# Designing a minibinder for an HDIG domain-containing protein

The target is an HDIG domain-containing protein from Clostridiaceae.

Target sequence: MNKMEIFDQLQNYLLNKKKPSQYIKNMMEDGKFNEEPFDVFLELRNTEQEKKFHPEGNVLNHTLMVVDEAAKVKDESSDVIVFMWAALLHDIGKSKTTIKRNNRWTSYDHDIVGKDLAERFLYKFGLDDDFVKKVSSLIRWHMQILYVNRNLPYANLKKMVSEVSIKDISLLSVCDRMGRGNLNDKDICDINKQNEYFVKKAQNEQKKLSFQM

Starting binder sequence: MEPIAVRILRRFLEAAEDQPPEQRRRNRPLLEDLLRRKEQGSGKPTAEDRRRFRRTLRELGADEATVDSFVLLILYVDDDDRAAEILDEAEGR

Folding the sequences together gives this model.
């Protein structure tokens, strides 16, 4: 298959399968991802994660679990195609940022790097700028829920809400948190509470911007 | 890869872009100077640097424990592994 046929098949699975991960794994085993630009997914398979937080293992395993969570809620998003591509590509930056430090795996700035890598990947398929920027903006901001819940000084809700819908980034952030192994009921409760706080803070920031119209 | 302190200062600069004009005019030069000093590996922090940076972090929404962590990380720590430990604790990792 040529690269456009592989892209179309991948997109079809993202949009139409209840559990896209199974079909995407089959594409990989069939060698569909062996050549540029899809070899980025092999790089994610080769990228380790800290097992305490990611018992599912490598970055690709995590990503495919997030895609399956995203498939469950995609119809709540503003644009199903944008949302599902954001879920698939959200951690692409980890292929370039993951290092072992102090006997732990870290991936600082993978959201910033991931925005650029996702744009480079998507532009290879003749997609318009608006679509590519919508996907890459979701990727850029997918860590904000962590920063907001910790009240970190580099949480940037004003810029986030100017670039993405609160609903879409909230859905993606919850899918990202849910796409992990060994979650118990307390973990799920904590994810929902952290999302509620995040949405409230983002909505407050959005109201401030509306008053400046 | 860049030192942790440099990467974090870039994030602070991005967050500061959206501050009210008075805060941005005050905070951006400080953050740019701190970034330059960290890139060069030079400069001893002054008491005024500490006071100004604490104010900047509060204006960016940090609580006092977070202010203390980033003051330590940016102004007083040179060892990148120690900086990573402070950052991970601040992020709840």
């Amino acid at each position: 298959m040529n690269k456009m046929e592989i892209f179309d098949q991948l997109q079809n699975y993202l949009l139409n399968k209840k559990k896209p991960s199974q079909y995407i794994k089959n594409m990989m085993e069939d060698g569909k991802f062996n050549e540029e630009p899809f070899d980025v997914f092999l790089e994610l398979r080769n990228t380790e994660q800290e097992k305490k937080f990611h018992p599912e293992g490598n970055v690709l395993n995590h990503t495919l679990m997030v895609v399956d969570e995203a498939a469950k809620v995609k119809d709540e998003s503003s644009d199903v195609i944008v949302f599902m591509w954001a879920a698939l590509l959200h951690d692409i930056g980890k292929s370039k940022t993951t290092i072992k430090r102090n006997n732990r795996w870290t991936s600082y700035d993978h959201d910033i790097v991931g925005k650029d890598l996702a744009e480079r990947f998507l532009y290879k398929f003749g997609l318009d700028d608006d679509f590519v920027k919508k996907v890459s903006s979701l990727i850029r901001w997918h860590m904000q829920i962590l920063y907001v819940n910790r009240n970190l000084p580099y949480a940037n809700l004003k810029k986030m809400v100017s670039e993405v819908s609160i609903k879409d980034i909230s859905l993606l952030s919850v899918c990202d948190r849910m796409g992990r192994g060994n979650l118990n009921d307390k973990d799920i409760c904590d994810i929902n509470k952290q999302n509620e706080y995040f949405v409230k803070k983002a909505q407050n920031e959005q109201k401030k911007l509306s008053f400046q119209m | 890869m860049e030192p942790i302190a440099v990467r974090i200062l870039r994030r602070f600069l991005e967050a500061a872009e959206d501050q009210p004009p008075e805060q941005r005019r005050r905070n951006r030069p400080l953050l740019e100077d701190l970034l330059r000093r960290k890139e060069q590996g030079s400069g001893k922090p002054t008491a005024e640097d500490r006071r100004r940076f604490r104010r900047t972090l509060r204006e960016l929404g940090a609580d006092e424990a977070t202010v203390d962590s980033f003051v330590l990380l940016i102004l007083y720590v040179d060892d990148d592994d120690r900086a990573a430990e402070i950052l991970d604790e601040a992020e709840g990792r």

All structures and outcomes described here are computed predictions, not laboratory measurements.

## Helix 5 and helix 3

The first candidate combines A90S and E91A in the binder's helix 5, and it ranks far worse than the starting design. Originally, the backbone of A90 hydrogen-bonds to target R150, and E91 hydrogen-bonds to target Y154. Both bonds disappear, as does the backbone bond from binder E89 to R150. The new serine only grazes target L152, and the new alanine hardly reaches R150. The end of the helix appears to lose its anchorage, although neither change can be blamed alone. The starting sequence remains the working design.

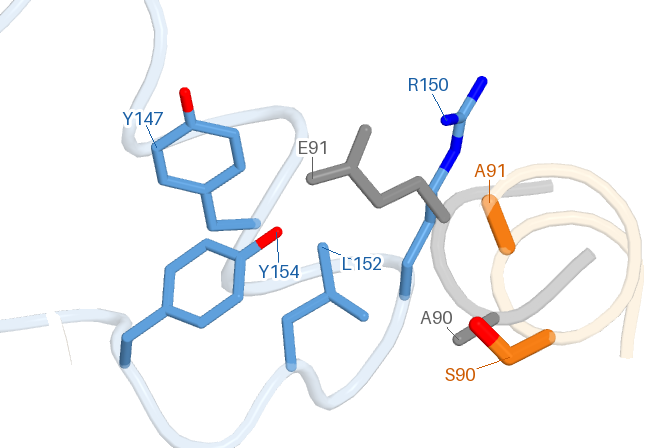
E91A and A90S beside target Y147, R150, L152 and Y154, with old side chains in gray, new ones in orange and target residues in blue. Throughout, dashed lines are the polar contacts of just the one model drawn; the text counts only contacts that most of the models share.

L87R, a turn earlier in the same helix, is predicted to be helpful. The leucine rests against target Y108. Arginine keeps that contact and adds a salt bridge to target D109, while the backbone of binder A84 gains a hydrogen bond to Y108. Arginine probably suits this spot because its long stem can lie along an aromatic ring while its charged tip reaches the neighboring acid. This candidate becomes the working design.

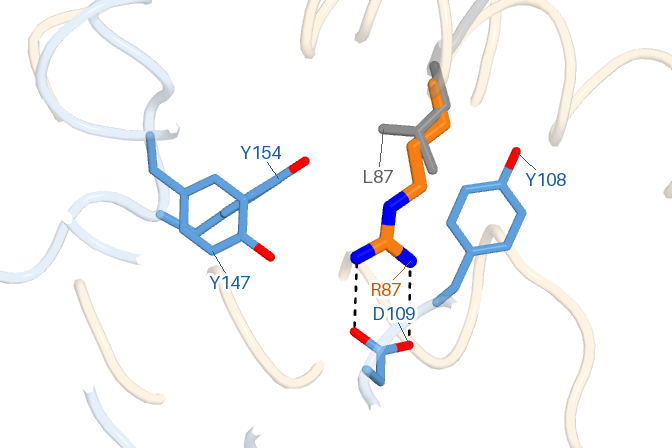
L87R with target Y108, D109, Y147 and Y154.

In helix 3, the binder change L57F ranks worse. Leucine sits against target P153, whereas phenylalanine makes only glancing contact with it. A larger hydrophobic side chain does not guarantee closer packing, and the rigid ring may fit this space less well than a branched chain. L57 stays.

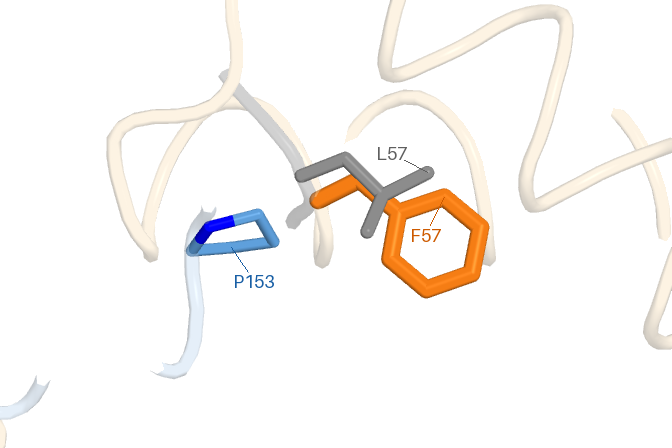
L57F next to target P153.

## Helix 1, helix 5 and the C-terminus

Pairing D18S in helix 1 with R93Y at the binder's C-terminus gives a candidate that ranks better. D18 lies against target K158 and makes a backbone hydrogen bond to it. Serine stays against K158 and adds a hydrogen bond to target N156. At the terminus, R93 only skims target F53, R104, M143, L146 and Y147, while tyrosine settles onto the hydrophobic F53 and L146. Binder T66 also comes into contact with target L152.

Either the small hydrogen-bonding side chain or the aromatic packing could account for the gain, and this comparison cannot separate them. Both changes enter the working design.

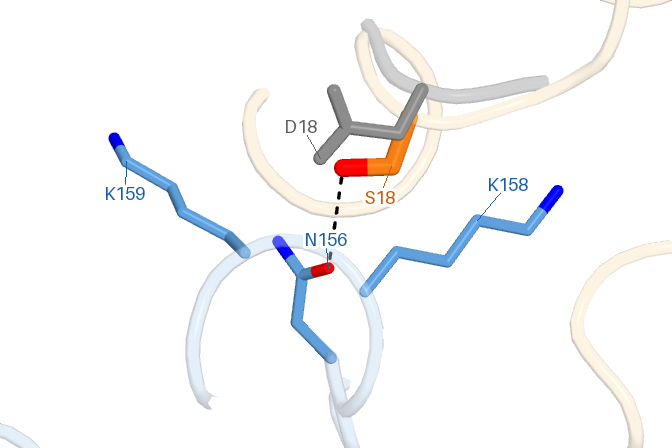
D18S with target N156, K158 and K159.

D81E and E91W, both in helix 5, are together predicted to be very harmful. Glutamate at binder position 81 preserves the salt bridge to target R101 but gives up the aspartate's contacts with target N102. Tryptophan at 91 still touches target L152, but the hydrogen bond to target Y154 is gone. Helix 1 suffers too, as binder I4 and R7 lose contacts with target Y108, and binder I8 with Y154. Such distant losses suggest that the binder shifts on the surface, though which change drives this is unresolved. Neither is kept.

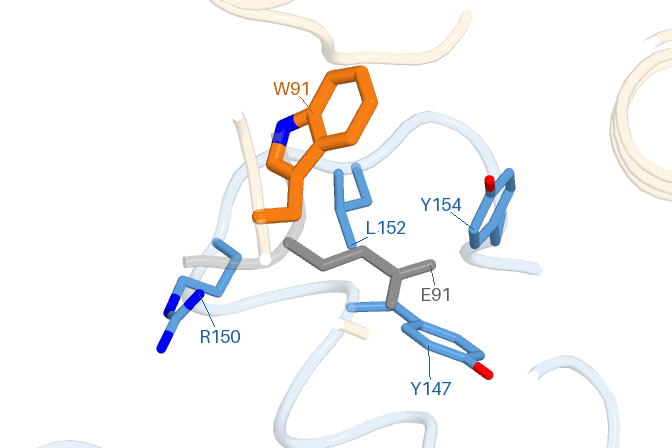
E91W with target Y147, R150, L152 and Y154.

## Around target P153 and Y154

With F70Y in helix 4, the binder ranks worse. Like phenylalanine, tyrosine lies against target P153 and Y154, and it adds a hydrogen bond to Y154. However, binder I8 loses its contact with that same residue. One reading is that the hydroxyl disturbs a closely fitted hydrophobic cluster, at a cost the new bond does not repay. The working design keeps F70.

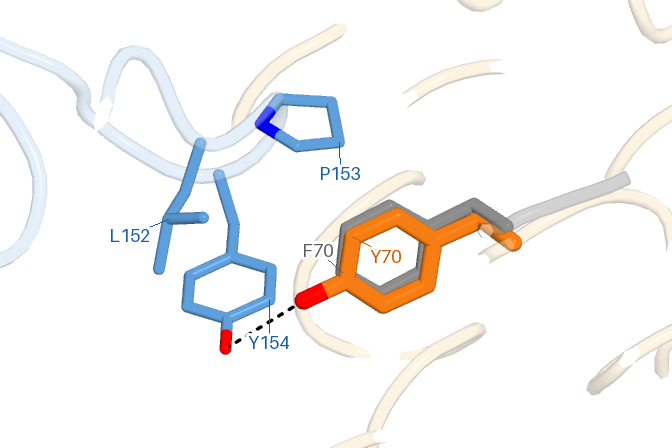
F70Y beside target L152, P153 and Y154.

F12M, in helix 1, ranks better. The binder's phenylalanine touches target P153 and Y154, whereas methionine touches only P153, and binder A62 also loses its contact with that proline. The contacts alone do not explain the improvement. A flexible side chain may simply fit more comfortably among its neighbors than a ring. M12 is carried forward.

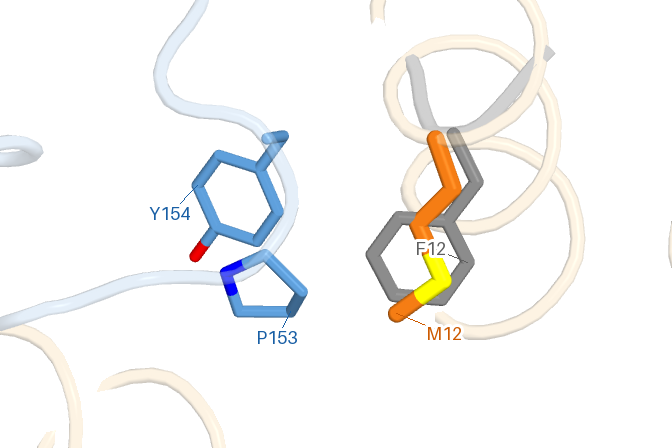
F12M beside target P153 and Y154.

## The terminal helices and the flanks of the site

Changing the binder's last residue through Y93M leaves the ranking about the same. Methionine retains the tyrosine's contact with target F53 but not with target L146, which suggests that neither an aromatic ring nor the L146 contact is essential. With no clear gain, the working design keeps Y93.

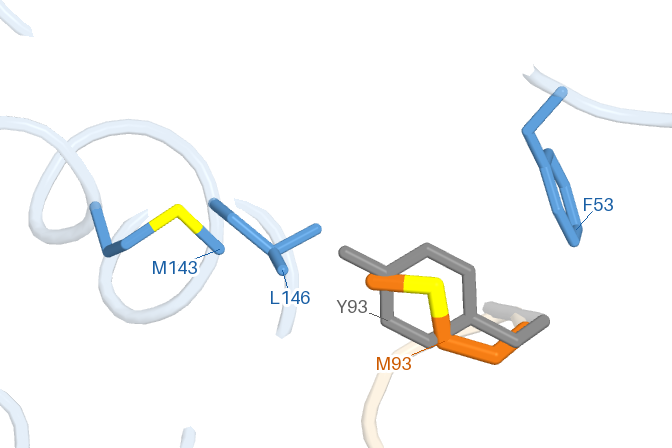
Y93M with target F53, M143 and L146.

The single change A90D in helix 5 ranks far worse. The alanine's backbone hydrogen bond to target R150 gives way to a bond from aspartate to target Y154, and the surrounding contacts rearrange. Binder E89 now leans on R150, and binder E91 meets target T106 and Y108. Meanwhile, binder R7 and A84 lose contacts with Y108, and binder T66 leaves target L152.

An acid near R150 might look attractive, but no salt bridge forms. The likely difficulty is that a charged group needs water or polar partners, and the binder shifts to accommodate it. A90 is retained.

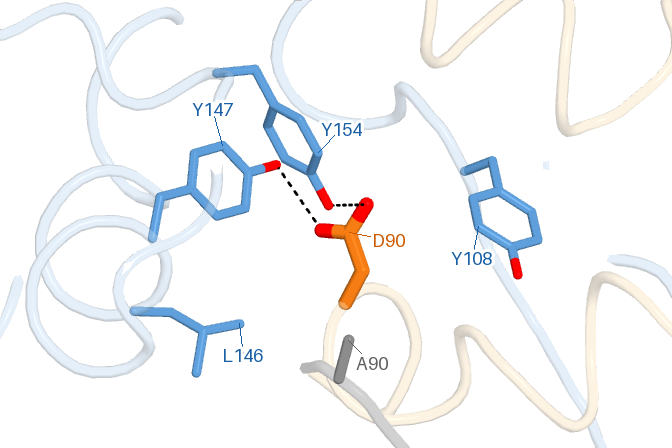
A90D, with the old binder laid onto the new pose, near target Y108, L146, Y147 and Y154.

A candidate carrying R7F in helix 1 and G61P in the loop after helix 3 ranks far below the working design. Binder R7 forms a salt bridge with target D109 and a hydrogen bond to the backbone of target Y108. The phenyl ring can make neither and lies against target Y154 instead. G61 only brushes target N151, and proline has no stable target contact.

Farther away, binder S18 loses its bond to target N156, and binder D81 and A84 lose interactions with target R101. Removing the arginine's polar contacts is a plausible cause, but so is forcing proline into a glycine's backbone geometry. Both changes are dropped.

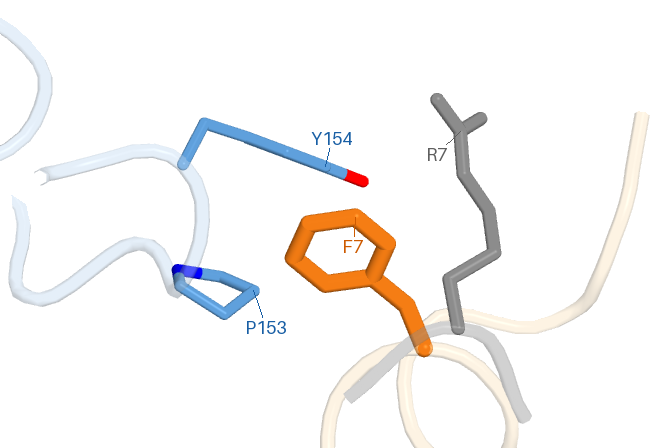
R7F, with the old binder laid onto the new pose, near target P153 and Y154.

Y93R, which restores the binder's original last residue, is predicted to be harmless but no improvement. Like methionine, arginine lies against target F53 and lets go of target L146. Since such different side chains rank alike here, the earlier gain from D18S with R93Y probably owes more to the serine, although the binder has since acquired M12. Y93 stays in place.

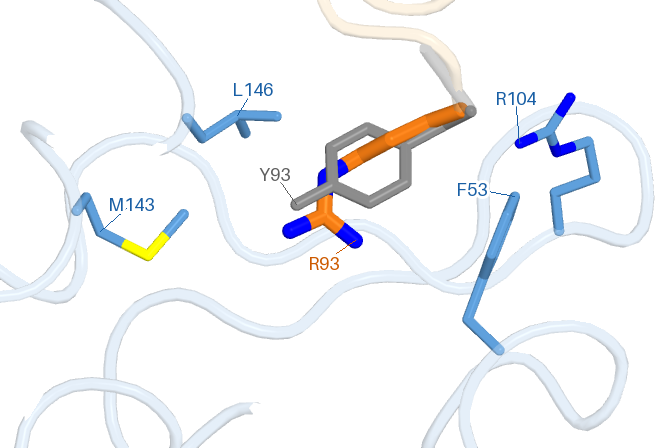
Y93R with target F53, R104, M143 and L146.

Back in helix 5, A90V ranks about level with the working design. Valine preserves the backbone hydrogen bond to target R150 and adds contact with target L152, while binder T66 and E91 lose theirs with that leucine. The packing seems to be redistributed more than improved. The serine and aspartate candidates both lose the R150 bond, so a small nonpolar residue appears to suit this position. Alanine is kept.

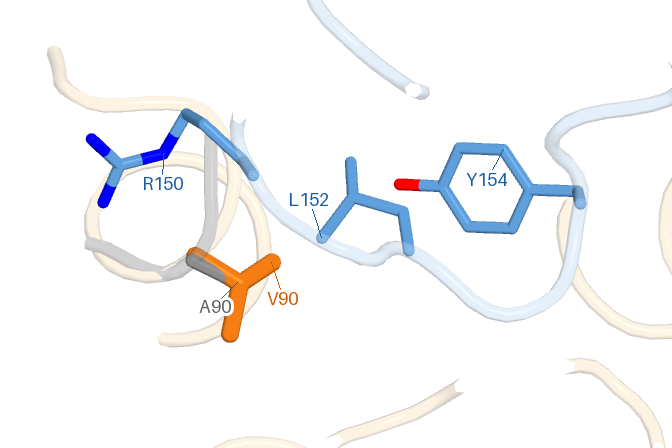
A90V beside target R150, L152 and Y154.

D81Y, near the start of the same helix, makes little difference to the ranking. The binder's aspartate forms a salt bridge with target R101 and touches target N102. Tyrosine gives up the bridge, stays against N102 and makes a backbone hydrogen bond to it. Binder A84 also loses contact with R101, and binder R7 comes near that like charge. The bridge thus looks dispensable, perhaps because binder D80 also pairs with R101. The change is not adopted.

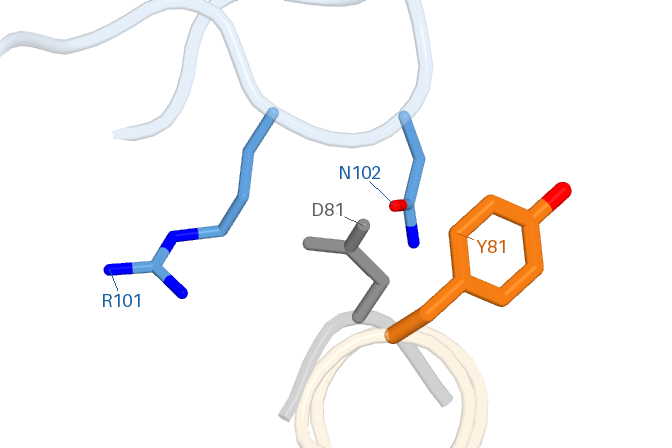
D81Y with target R101 and N102.

## The charged face of helix 1

R11M is predicted to be very harmful. In the working design, binder R11 forms salt bridges with target D109 and D111 and lies against target I112, Y147 and Y154, despite the nearby positive charge of target R140. With methionine, the binder cannot be placed reliably on the target, so there are no new contacts to interpret. Methionine resembles the arginine's nonpolar stem but lacks its charged tip, which suggests that pairing with the acids is central here. R11 remains.

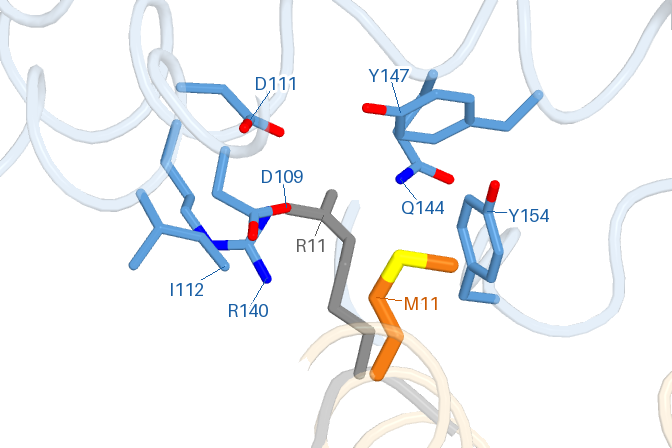
R11M, with the variant laid onto the earlier design's pose, among target D109, D111, I112, R140, Y147 and Y154.

One turn along, the binder change E14K ranks far worse. Glutamate bridges to target R140 and K159 and makes a backbone hydrogen bond to target N156. The lysine candidate yields no trustworthy arrangement of the complex. Putting a positive charge between basic residues would be expected to turn attraction into repulsion, and the working design keeps E14.

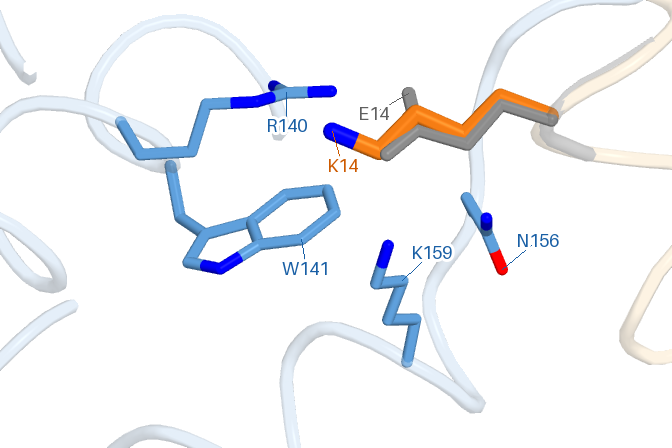
E14K, with the variant laid onto the earlier design's pose, near target R140, W141, N156 and K159.

## Contacts with target N151 to Y154 and Y108

Combining D63M, in the loop before helix 4, with F70A gives a binder that ranks far worse. D63 hydrogen-bonds to target N151, and F70 covers target L152, P153 and Y154. Once both are replaced, the binder's position becomes too uncertain to assign contacts. Alanine could leave a hollow in the hydrophobic cluster, and methionine lacks the aspartate's hydrogen-bonding group, but their shares of the damage cannot be separated. Neither is carried forward.

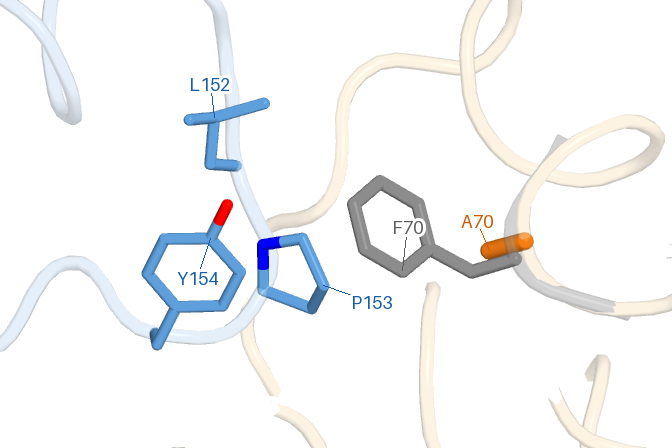
F70A, with the variant laid onto the earlier design's pose, beside target L152, P153 and Y154.

I4V in helix 1, together with D63N, is predicted to be harmless, ranking about the same as the working design. The binder's shorter valine still reaches target Y108. Asparagine maintains the hydrogen bond to target N151 and also rests against it, which suggests that this bond does not require a negative charge. The working design is left as it is.

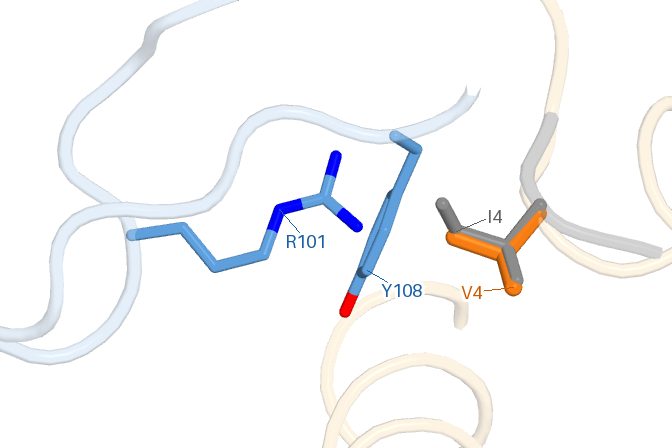
I4V with target R101 and Y108.

## The interface as a whole

The best design overall carries F12M, D18S, L87R and R93Y. It ranks far better than the starting design, and its interface is predicted with confidence.

Final binder sequence: MEPIAVRILRRMLEAAESQPPEQRRRNRPLLEDLLRRKEQGSGKPTAEDRRRFRRTLRELGADEATVDSFVLLILYVDDDDRAAEIRDEAEGY

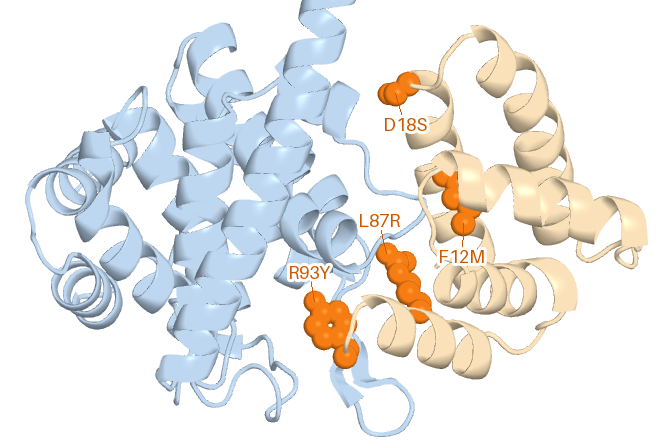
The whole final complex, with the target in pale blue, the binder in pale orange and side chains that differ from the start as orange spheres.

The predictions favor a binder that matches the target's charges along helix 1. The clearest cases are binder R11, facing target D109 and D111, and binder E14, facing target R140 and K159. Arginine at binder position 87 helps, apparently by spanning target Y108 and D109. Arginine at 7 and serine at 18 also look favorable, though the evidence for them comes from paired changes.

Around target L152, P153 and Y154, the predictions favor nonpolar side chains of the right shape: methionine at binder position 12, leucine at 57 and phenylalanine at 70. Alanine or valine at 90 preserves the backbone bond to target R150. Binder E91 is worth keeping for its bond to target Y154, although it is never changed alone. There is more freedom at binder positions 81 and 93, and conservative changes are tolerated at 4 and 63.

The changes to avoid, according to the predictions, are removing the charge at binder position 11, reversing it at 14, introducing an acid at 90, placing phenylalanine at 57 and adding a hydroxyl to the ring at 70.